# Reshaping a minibinder against ElaA

Target, ElaA protein from Psychrobacillus (possibly a single domain): MVTELLKFQEFSIERLYEVLKLRVDVFVIEQNCAYPELDAFDQYAMHLLFIEQDEVIAYSRIFPPGEMYEECTIGRVIVKEKARGKGLAKQLMQKSIDEAERLWGVDRIKICAQSHLENLYSSLGFECTSDEFLEDGIPHIYMIRKKHSN

Starting binder, 79 residues: MSEAERAVRRDILRFLASIDLSEDARQAVLAELAVYPLTREGGRRIARVLALHGTLDEFRRVIRILIKHGRLSPPGAAQ

Backbone model:
Amino acid sequence: MVTELLKFQEFSIERLYEVLKLRVDVFVIEQNCAYPELDAFDQYAMHLLFIEQDEVIAYSRIFPPGEMYEECTIGRVIVKEKARGKGLAKQLMQKSIDEAERLWGVDRIKICAQSHLENLYSSLGFECTSDEFLEDGIPHIYMIRKKHSN
Amino acid sequence: MSEAERAVRRDILRFLASIDLSEDARQAVLAELAVYPLTREGGRRIARVLALHGTLDEFRRVIRILIKHGRLSPPGAAQ
């Protein structure tokens, strides 16, 4: 398995299309959510890819502080179904955290998480910071991870 | 009207004044601002107007305003 961290401008055309298709397939089609998935933020993000046999099998999008939230944020977290059950979601998030810390020296990371994933993100040091709210009928919470989990 | 509701409306109105949007699209956004409070569903409808009728930069800018004020929560994590 190969890990790549790319700026938007570092994508090959083919890899960019693959990543964007994966995101649309998951967040628009599977989740039945008519949200504009290509949101014009990709140009300003770091893109973390897990690649196996020249196929993207896991992905996240990482923003520096001030770009989407005041805090650094990680989103668009995907593990392909065929790659699930191998702990890749936790590995992907841990790598995302590590790269954000390496790139920007962040002391906190904010995420918007589906409520049913709270235990996964808690195991990575995230703590809930909001009441539950509905987004397209799905319960969500905000969570923040502080460096050293104080 | 709360200060939070005034702040998000002020930011969106200033944004609308700074761009060249069709009259129909402009009125669609203004209609959402007339509803109190501006919900996340209302924020999503505003984002959709700019997705369809604004430039790429204008769309990104309105999303940033809506997220800043807690009126949009973009999908972030896979299930």

The binder's helices 3 and 4 lay across target loops bearing Tyr35, Pro36, Asp39, Phe41 and Glu67, while its C-terminal tail ran past target Phe133 toward Val77. All structures and binding effects here were computed, and none was measured.

Each variant was built on the incumbent, the best design so far, which stayed in place unless bettered. Substituted residues are the binder's; the residues they touch are the target's.

## Helix 4 and the tail

Phe59, which rested on target Pro36 and Asp39, became Gln. This variant was predicted to bind more tightly and became the incumbent. Gln59 kept the Asp39 contact and hydrogen-bonded to the Leu38 backbone, suggesting that an amide suited this polar patch better than a ring.

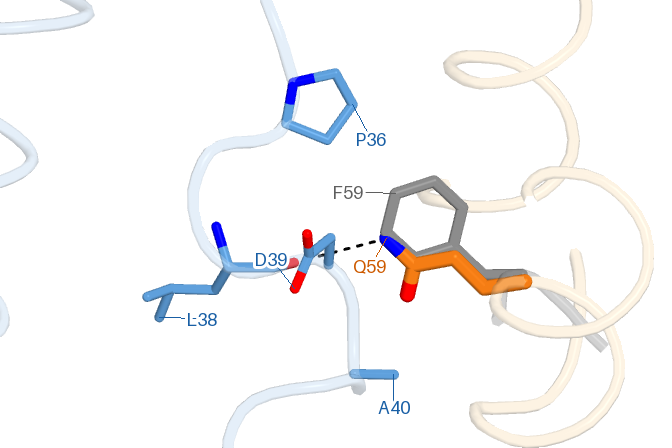
Phe59 to Gln near Pro36, Leu38 and Asp39, with the old side chain gray, the new one orange and target residues blue. Throughout, dashed lines are the polar contacts of just the one model drawn; the text goes by what most predictions agree on, which may be fewer bonds.

Next, Leu56 (on target Ala40) went to Pro, while Ile67 (on Met68 and Tyr69), Pro75 (on Phe27, Tyr35 and Arg76) and Gln79 (on Arg84) each went to Arg. Predicted binding weakened. Arg75 added contacts, but Arg67 sat near target Arg61 and Arg76, where repulsion may have contributed.

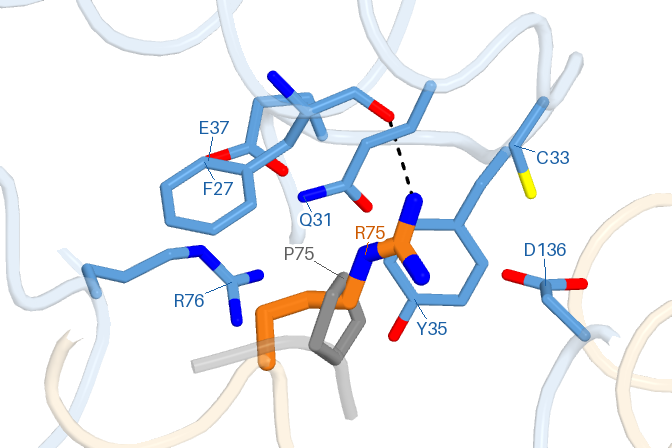
Pro75 to Arg near target Phe27, Cys33, Tyr35 and Arg76.

Another variant combined Ile63 to Leu, Arg64 to Glu and Ser73 to Asp. Ile63 had touched target Asp39 and Phe41, Arg64 had salt-bridged Glu67, and Ser73 had hydrogen-bonded to Tyr142 beside Glu135. It was far less likely to bind, by the model, which could not place it reliably. Both new acids plausibly clashed with target glutamates.

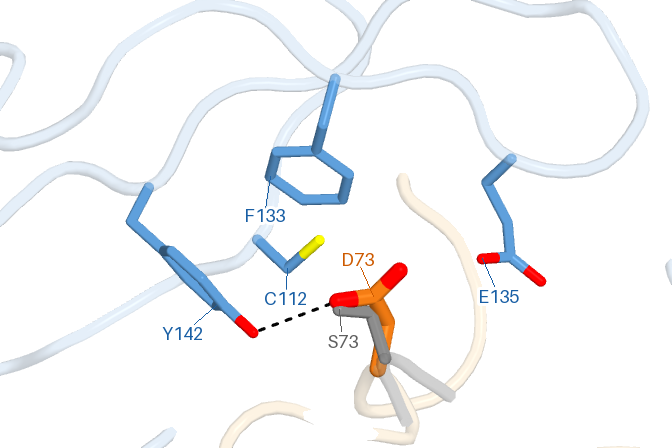
Ser73 to Asp near target Phe133, Glu135 and Tyr142.

Pro75 to Asn, alone, removed the ring lying against target Phe27, Tyr35 and Arg76. Predicted binding hardly changed, and the incumbent stayed. Asn75 made a backbone hydrogen bond to Arg76, perhaps offsetting the lost packing.

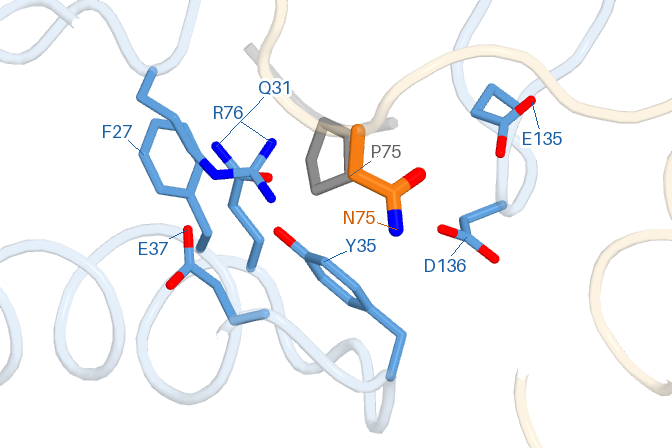
Pro75 to Asn near target Phe27, Tyr35 and Arg76.

## The helical arginines

Arg44 to Asn altered a helix 3 residue that touched target Tyr35 and salt-bridged Glu135 and Asp136. The effect was computed to be neutral, and it was not retained. Asn44 hydrogen-bonded to Glu135, so a neutral polar contact apparently sufficed.

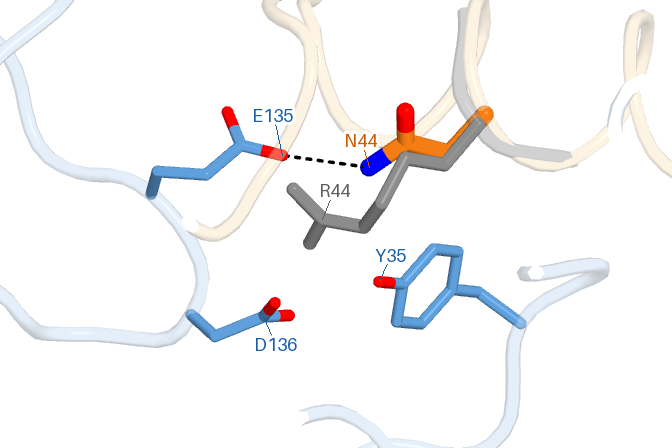
Arg44 to Asn near target Tyr35, Glu135 and Asp136.

Gln59 to Ile, Arg60 to Phe, Ser73 to Asn and Ala77 to Ser came together. The first three positions had hydrogen-bonded to target Leu38, to Ala40 and Tyr44, and to Tyr142, respectively; Ala77 only grazed the target. The variant was predicted to bind much worse, with no dependable placement. Ile and Phe cannot form side-chain hydrogen bonds, a possible cause.

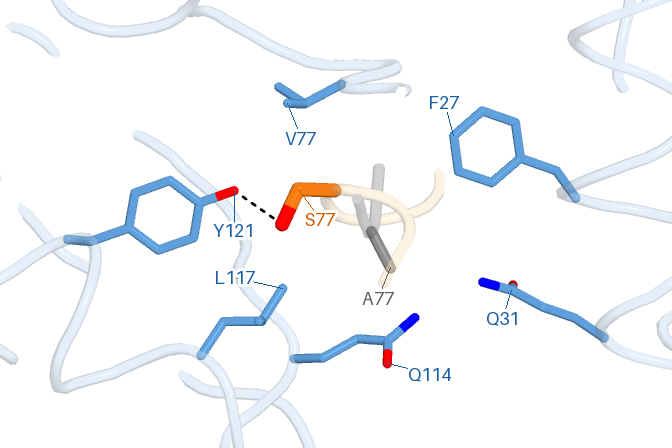
Ala77 to Ser near target Phe27, Gln31, Val77 and Gln114.

Arg44 to Pro, Arg60 to Glu and Ile63 to Met changed the residues facing target Glu135, Ala40 and Phe41, respectively. The set was computed to be strongly unfavorable. Met63 packed as before, but Pro44 lost the salt bridges and Glu60 lost the Ala40 backbone bond. Proline may also have distorted helix 3.

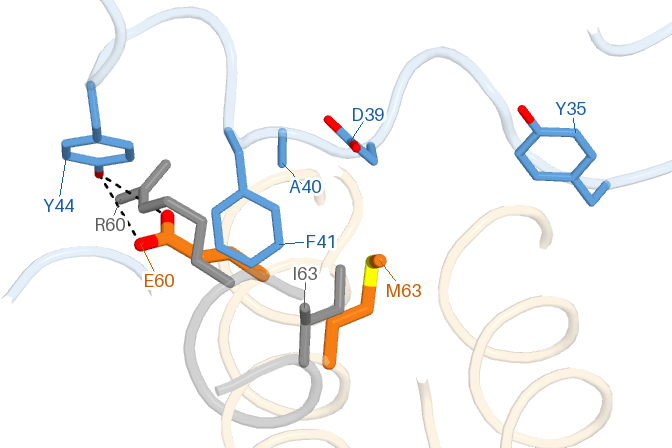
Arg60 to Glu and Ile63 to Met near target Asp39, Ala40, Phe41 and Tyr44.

## Around target Pro36 and Ala40

Ala47, which had no stable contact, became Val, alongside Leu56 to Asp over target Ala40 and Pro75 to Asn by Tyr35. By the model, this variant was more likely to bind, and all three substitutions entered the incumbent. Val47 reached Tyr35 and Pro36, Asp56 still touched Ala40, and Asn75 made a backbone bond to Arg76. The added nonpolar packing may have helped, though Val47 was never tested alone.

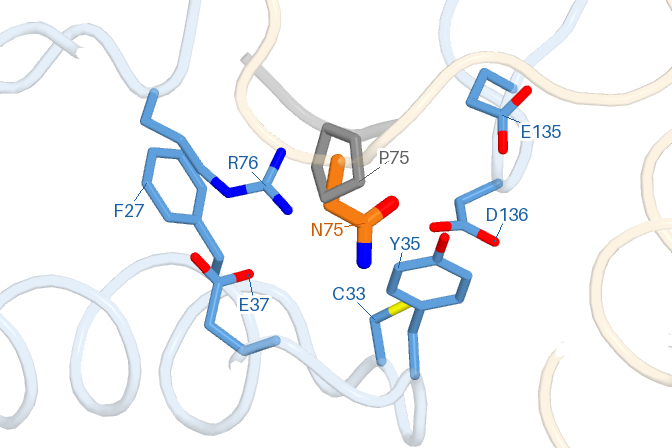
Pro75 to Asn near target Tyr35, Arg76 and Asp136.

Then came Arg48 to Asn, Ala51 to Val, Gln59 to Met and Ser73 to Asn. Arg48 had bonded to the target's Ala34 backbone and, like Ala51, touched Pro36; Gln59 had touched Asp39, and Ser73 Tyr142. Binding was predicted to be weaker. Asn73 gained contacts, including a hydrogen bond to Glu135, but Asn48 was seemingly too short to hold Ala34.

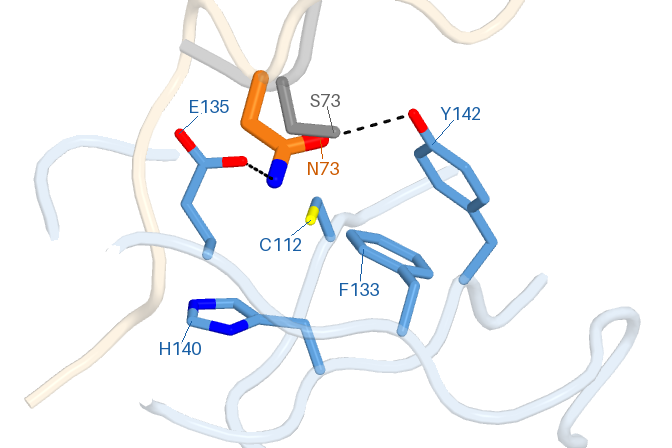
Ser73 to Asn near target Cys112, Phe133, Glu135 and Tyr142.

Asp56 to Met and Arg60 to Gln, both at target Ala40, accompanied Ser73 to Asp at Tyr142 and Ala78 to Arg at Ile111 and Tyr121. These were computed to be unfavorable together. Arg78 found a salt bridge with Asp136 but left its old partners, and the loosened hold on Ala40 may also have mattered.

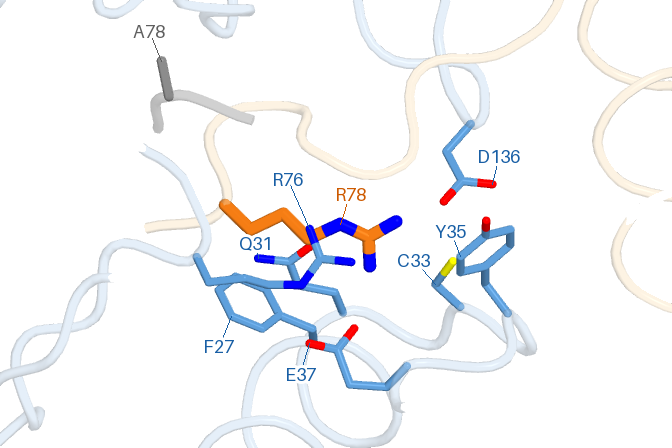
Ala78 to Arg near target Phe27 and Asp136, with the old binder overlaid on the new pose.

Val62 to Ile changed a helix 4 residue without lasting target contact. Predicted binding stayed level, and Val was kept. Ile62 likewise stayed clear of the target, which probably explains the indifference.

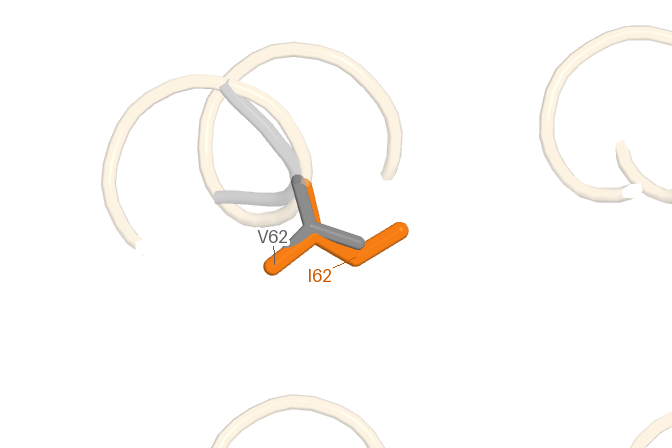
Val62 to Ile, with no target residue near enough to draw.

Ala51 to Leu (on target Pro36) and Asp56 to Glu (on Ala40) joined Gly76 to Asn, where glycine had made backbone hydrogen bonds with target Arg76 and Val77. The variant was predicted to bind far more weakly. Asn76 touched Cys112 but lost that pairing, which may need glycine's flexibility. Binder Val47, Arg48 and Gln59 also lost contacts.

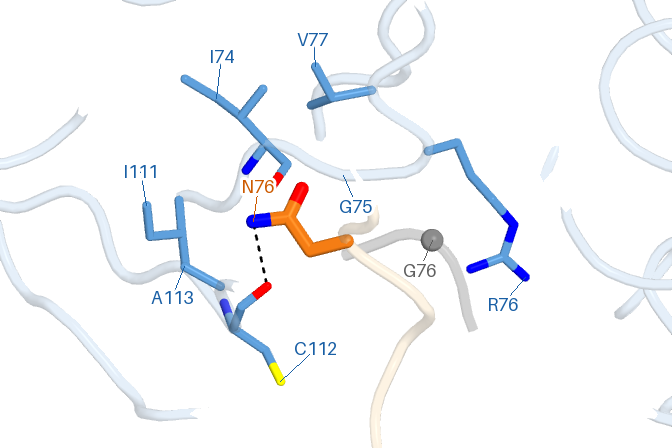
Gly76 to Asn near target Arg76, Val77 and Cys112.

Asp56, on target Ala40, was returned to Leu by itself. The reversal was predicted to bind worse, supporting a contribution from Asp56 to the earlier gain. The contacts did not explain this: Leu also packed on Ala40, and binder Gln59 even regained its Leu38 bond.

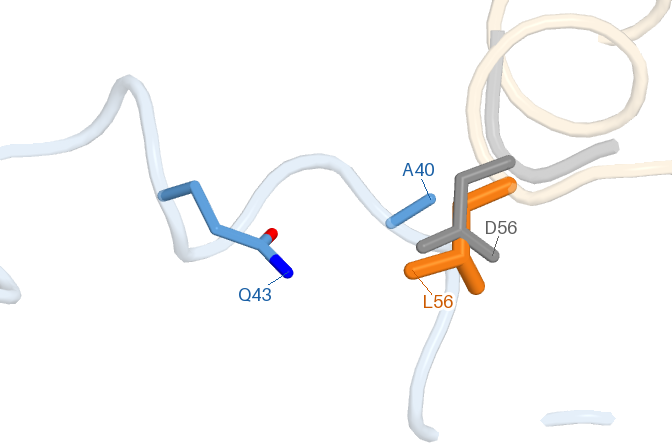
Asp56 to Leu near target Ala40 and Gln43.

## The tail and the neighboring helices

Arg60 to Ile, Ile63 to Met and Pro74 to Glu were combined. Both helix residues had touched target Phe41, while Pro74 skimmed Met68, Tyr69 and Arg76. Predicted binding fell sharply. Glu74 salt-bridged target Arg61 and Arg76 but approached Asp39, and Ile60 lost the Ala40 backbone bond; either drawback could have outweighed the new bridges.

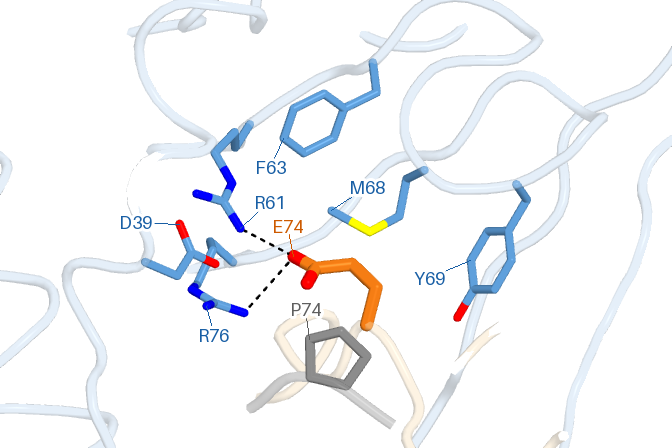
Pro74 to Glu near target Asp39, Arg61, Tyr69 and Arg76.

Arg40 to Ser, Gln59 to Arg and Ser73 to Glu replaced residues touching target Phe133, Asp39 and Tyr142, respectively. The model made this variant less likely to bind. Ser40 bonded to Glu135 and Arg59 to the Leu38 backbone, but Glu73 lost the Tyr142 bond and probably repelled Glu135.

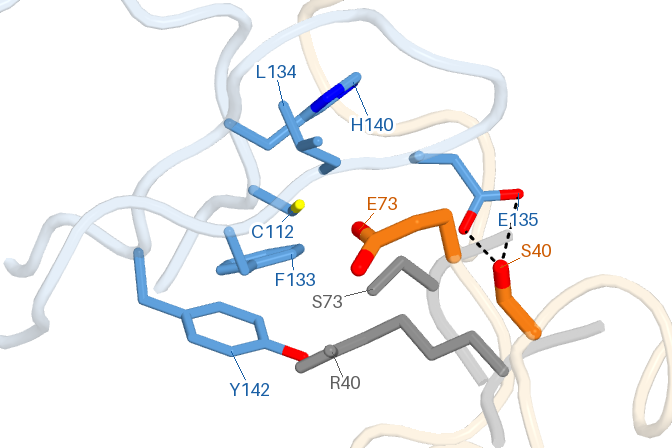
Ser73 to Glu and Arg40 to Ser near target Phe133, Glu135 and Tyr142.

Asp56 to Val (on target Ala40) came with Gly76 to Leu (paired with Arg76 and Val77) and Ala78 to Phe (on Ile111 and Tyr121). The combination was computed to be highly unfavorable. Val56 still touched Ala40, but Leu76 lost the backbone pairing and Phe78 lay against Val26, Phe27 and Gln31, suggesting that bulk had displaced the tail.

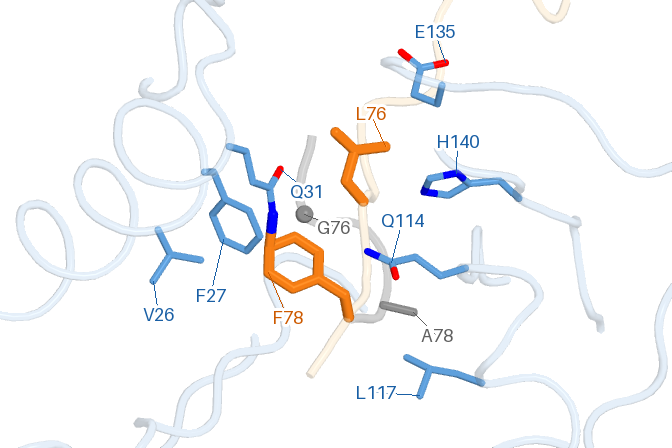
Ala78 to Phe and Gly76 to Leu near target Val26, Phe27 and Gln31, with the old binder overlaid on the new pose.

Arg40 to Tyr (on target Phe133), Glu41 to Asn (no regular contact), Asp56 to Met (on Ala40) and Ala78 to Trp (on Ile111 and Tyr121) followed. Much weaker binding was predicted. Tyr40 bonded to Tyr142, and Trp78 packed among Val77, Ala89, Leu117 and Leu120. These gains left the result unexplained, although losing Asp56 may have contributed.

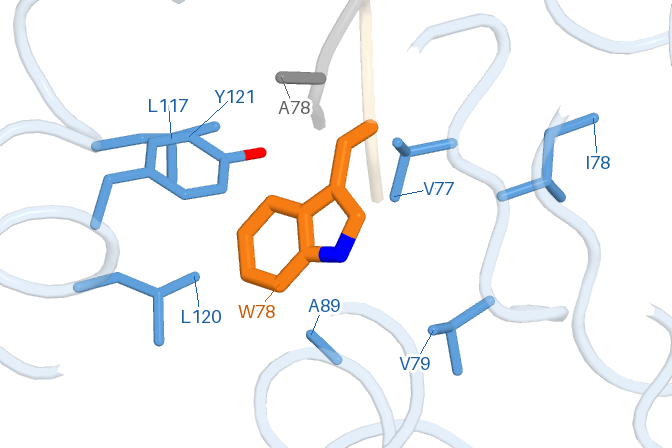
Ala78 to Trp near target Val77, Ala89, Leu117 and Leu120, with the old binder overlaid on the new pose.

## The flanks of helices 3 and 4

Leu52 to Arg, Glu58 to Asp, Ile63 to Thr and His69 to Asn were made together; only Ile63 had a steady partner, target Phe41. This variant was predicted to bind better and became the incumbent. Thr63 kept Phe41, and the others stayed off the target. Elsewhere, binder Arg40 gained a salt bridge and Ser73 a backbone bond with Glu135, while Gln59 bonded to the Asp39 backbone. The effect may have been indirect, and no single substitution could be credited.

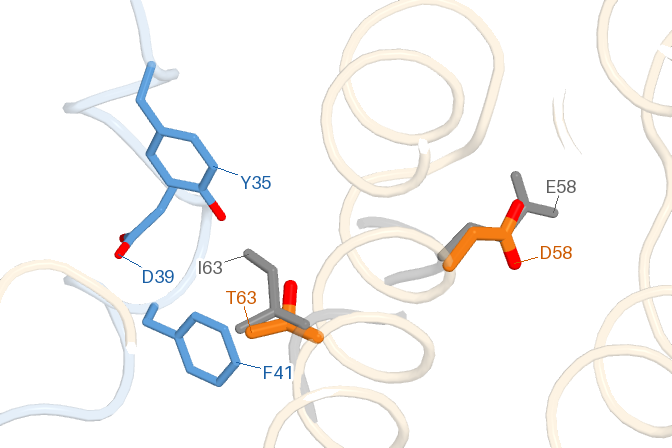
Ile63 to Thr and Glu58 to Asp, with target Tyr35, Asp39 and Phe41.

That variant was the best overall, with a confidently modelled interface and far better predicted binding than the start.

Final binder: MSEAERAVRRDILRFLASIDLSEDARQAVLAELAVYPLTREGGRRIVRVLARHGTDDDQRRVTRILIKNGRLSPNGAAQ

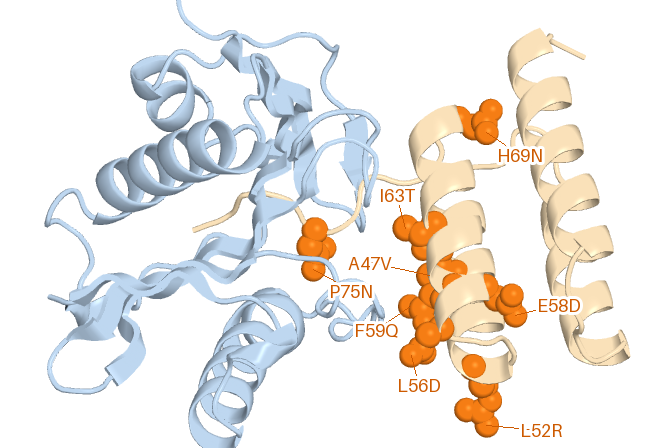
The final complex, with the target pale blue, the binder pale orange and side chains differing from the start as orange spheres.

## What the target wants

The predictions favored polar residues on binder helix 4: Asp56 over target Ala40 and Gln59 beside Asp39, each supported by a single substitution. The best design also used Arg60 against the target's Ala40 backbone, Thr63 on Phe41, Arg64 against Glu67, and Ile67 on Met68 and Tyr69. From helix 3, Val47, Arg48 and Ala51 covered target Tyr35 and Pro36, while Arg40 and Arg44 met the acidic Glu135 and Asp136, although Asn served about as well at 44.

In the tail, the predictions favored small residues: Ser73 to bond with target Tyr142, and Gly76, Ala77 and Ala78 to lie close along the target, with backbone pairing at 76 and 77. They disfavored Leu at 56 and, on evidence from combined substitutions only, replacing Arg60, acids at 64 or 73, Arg at 67, proline at 44, and larger side chains at 76 or 78.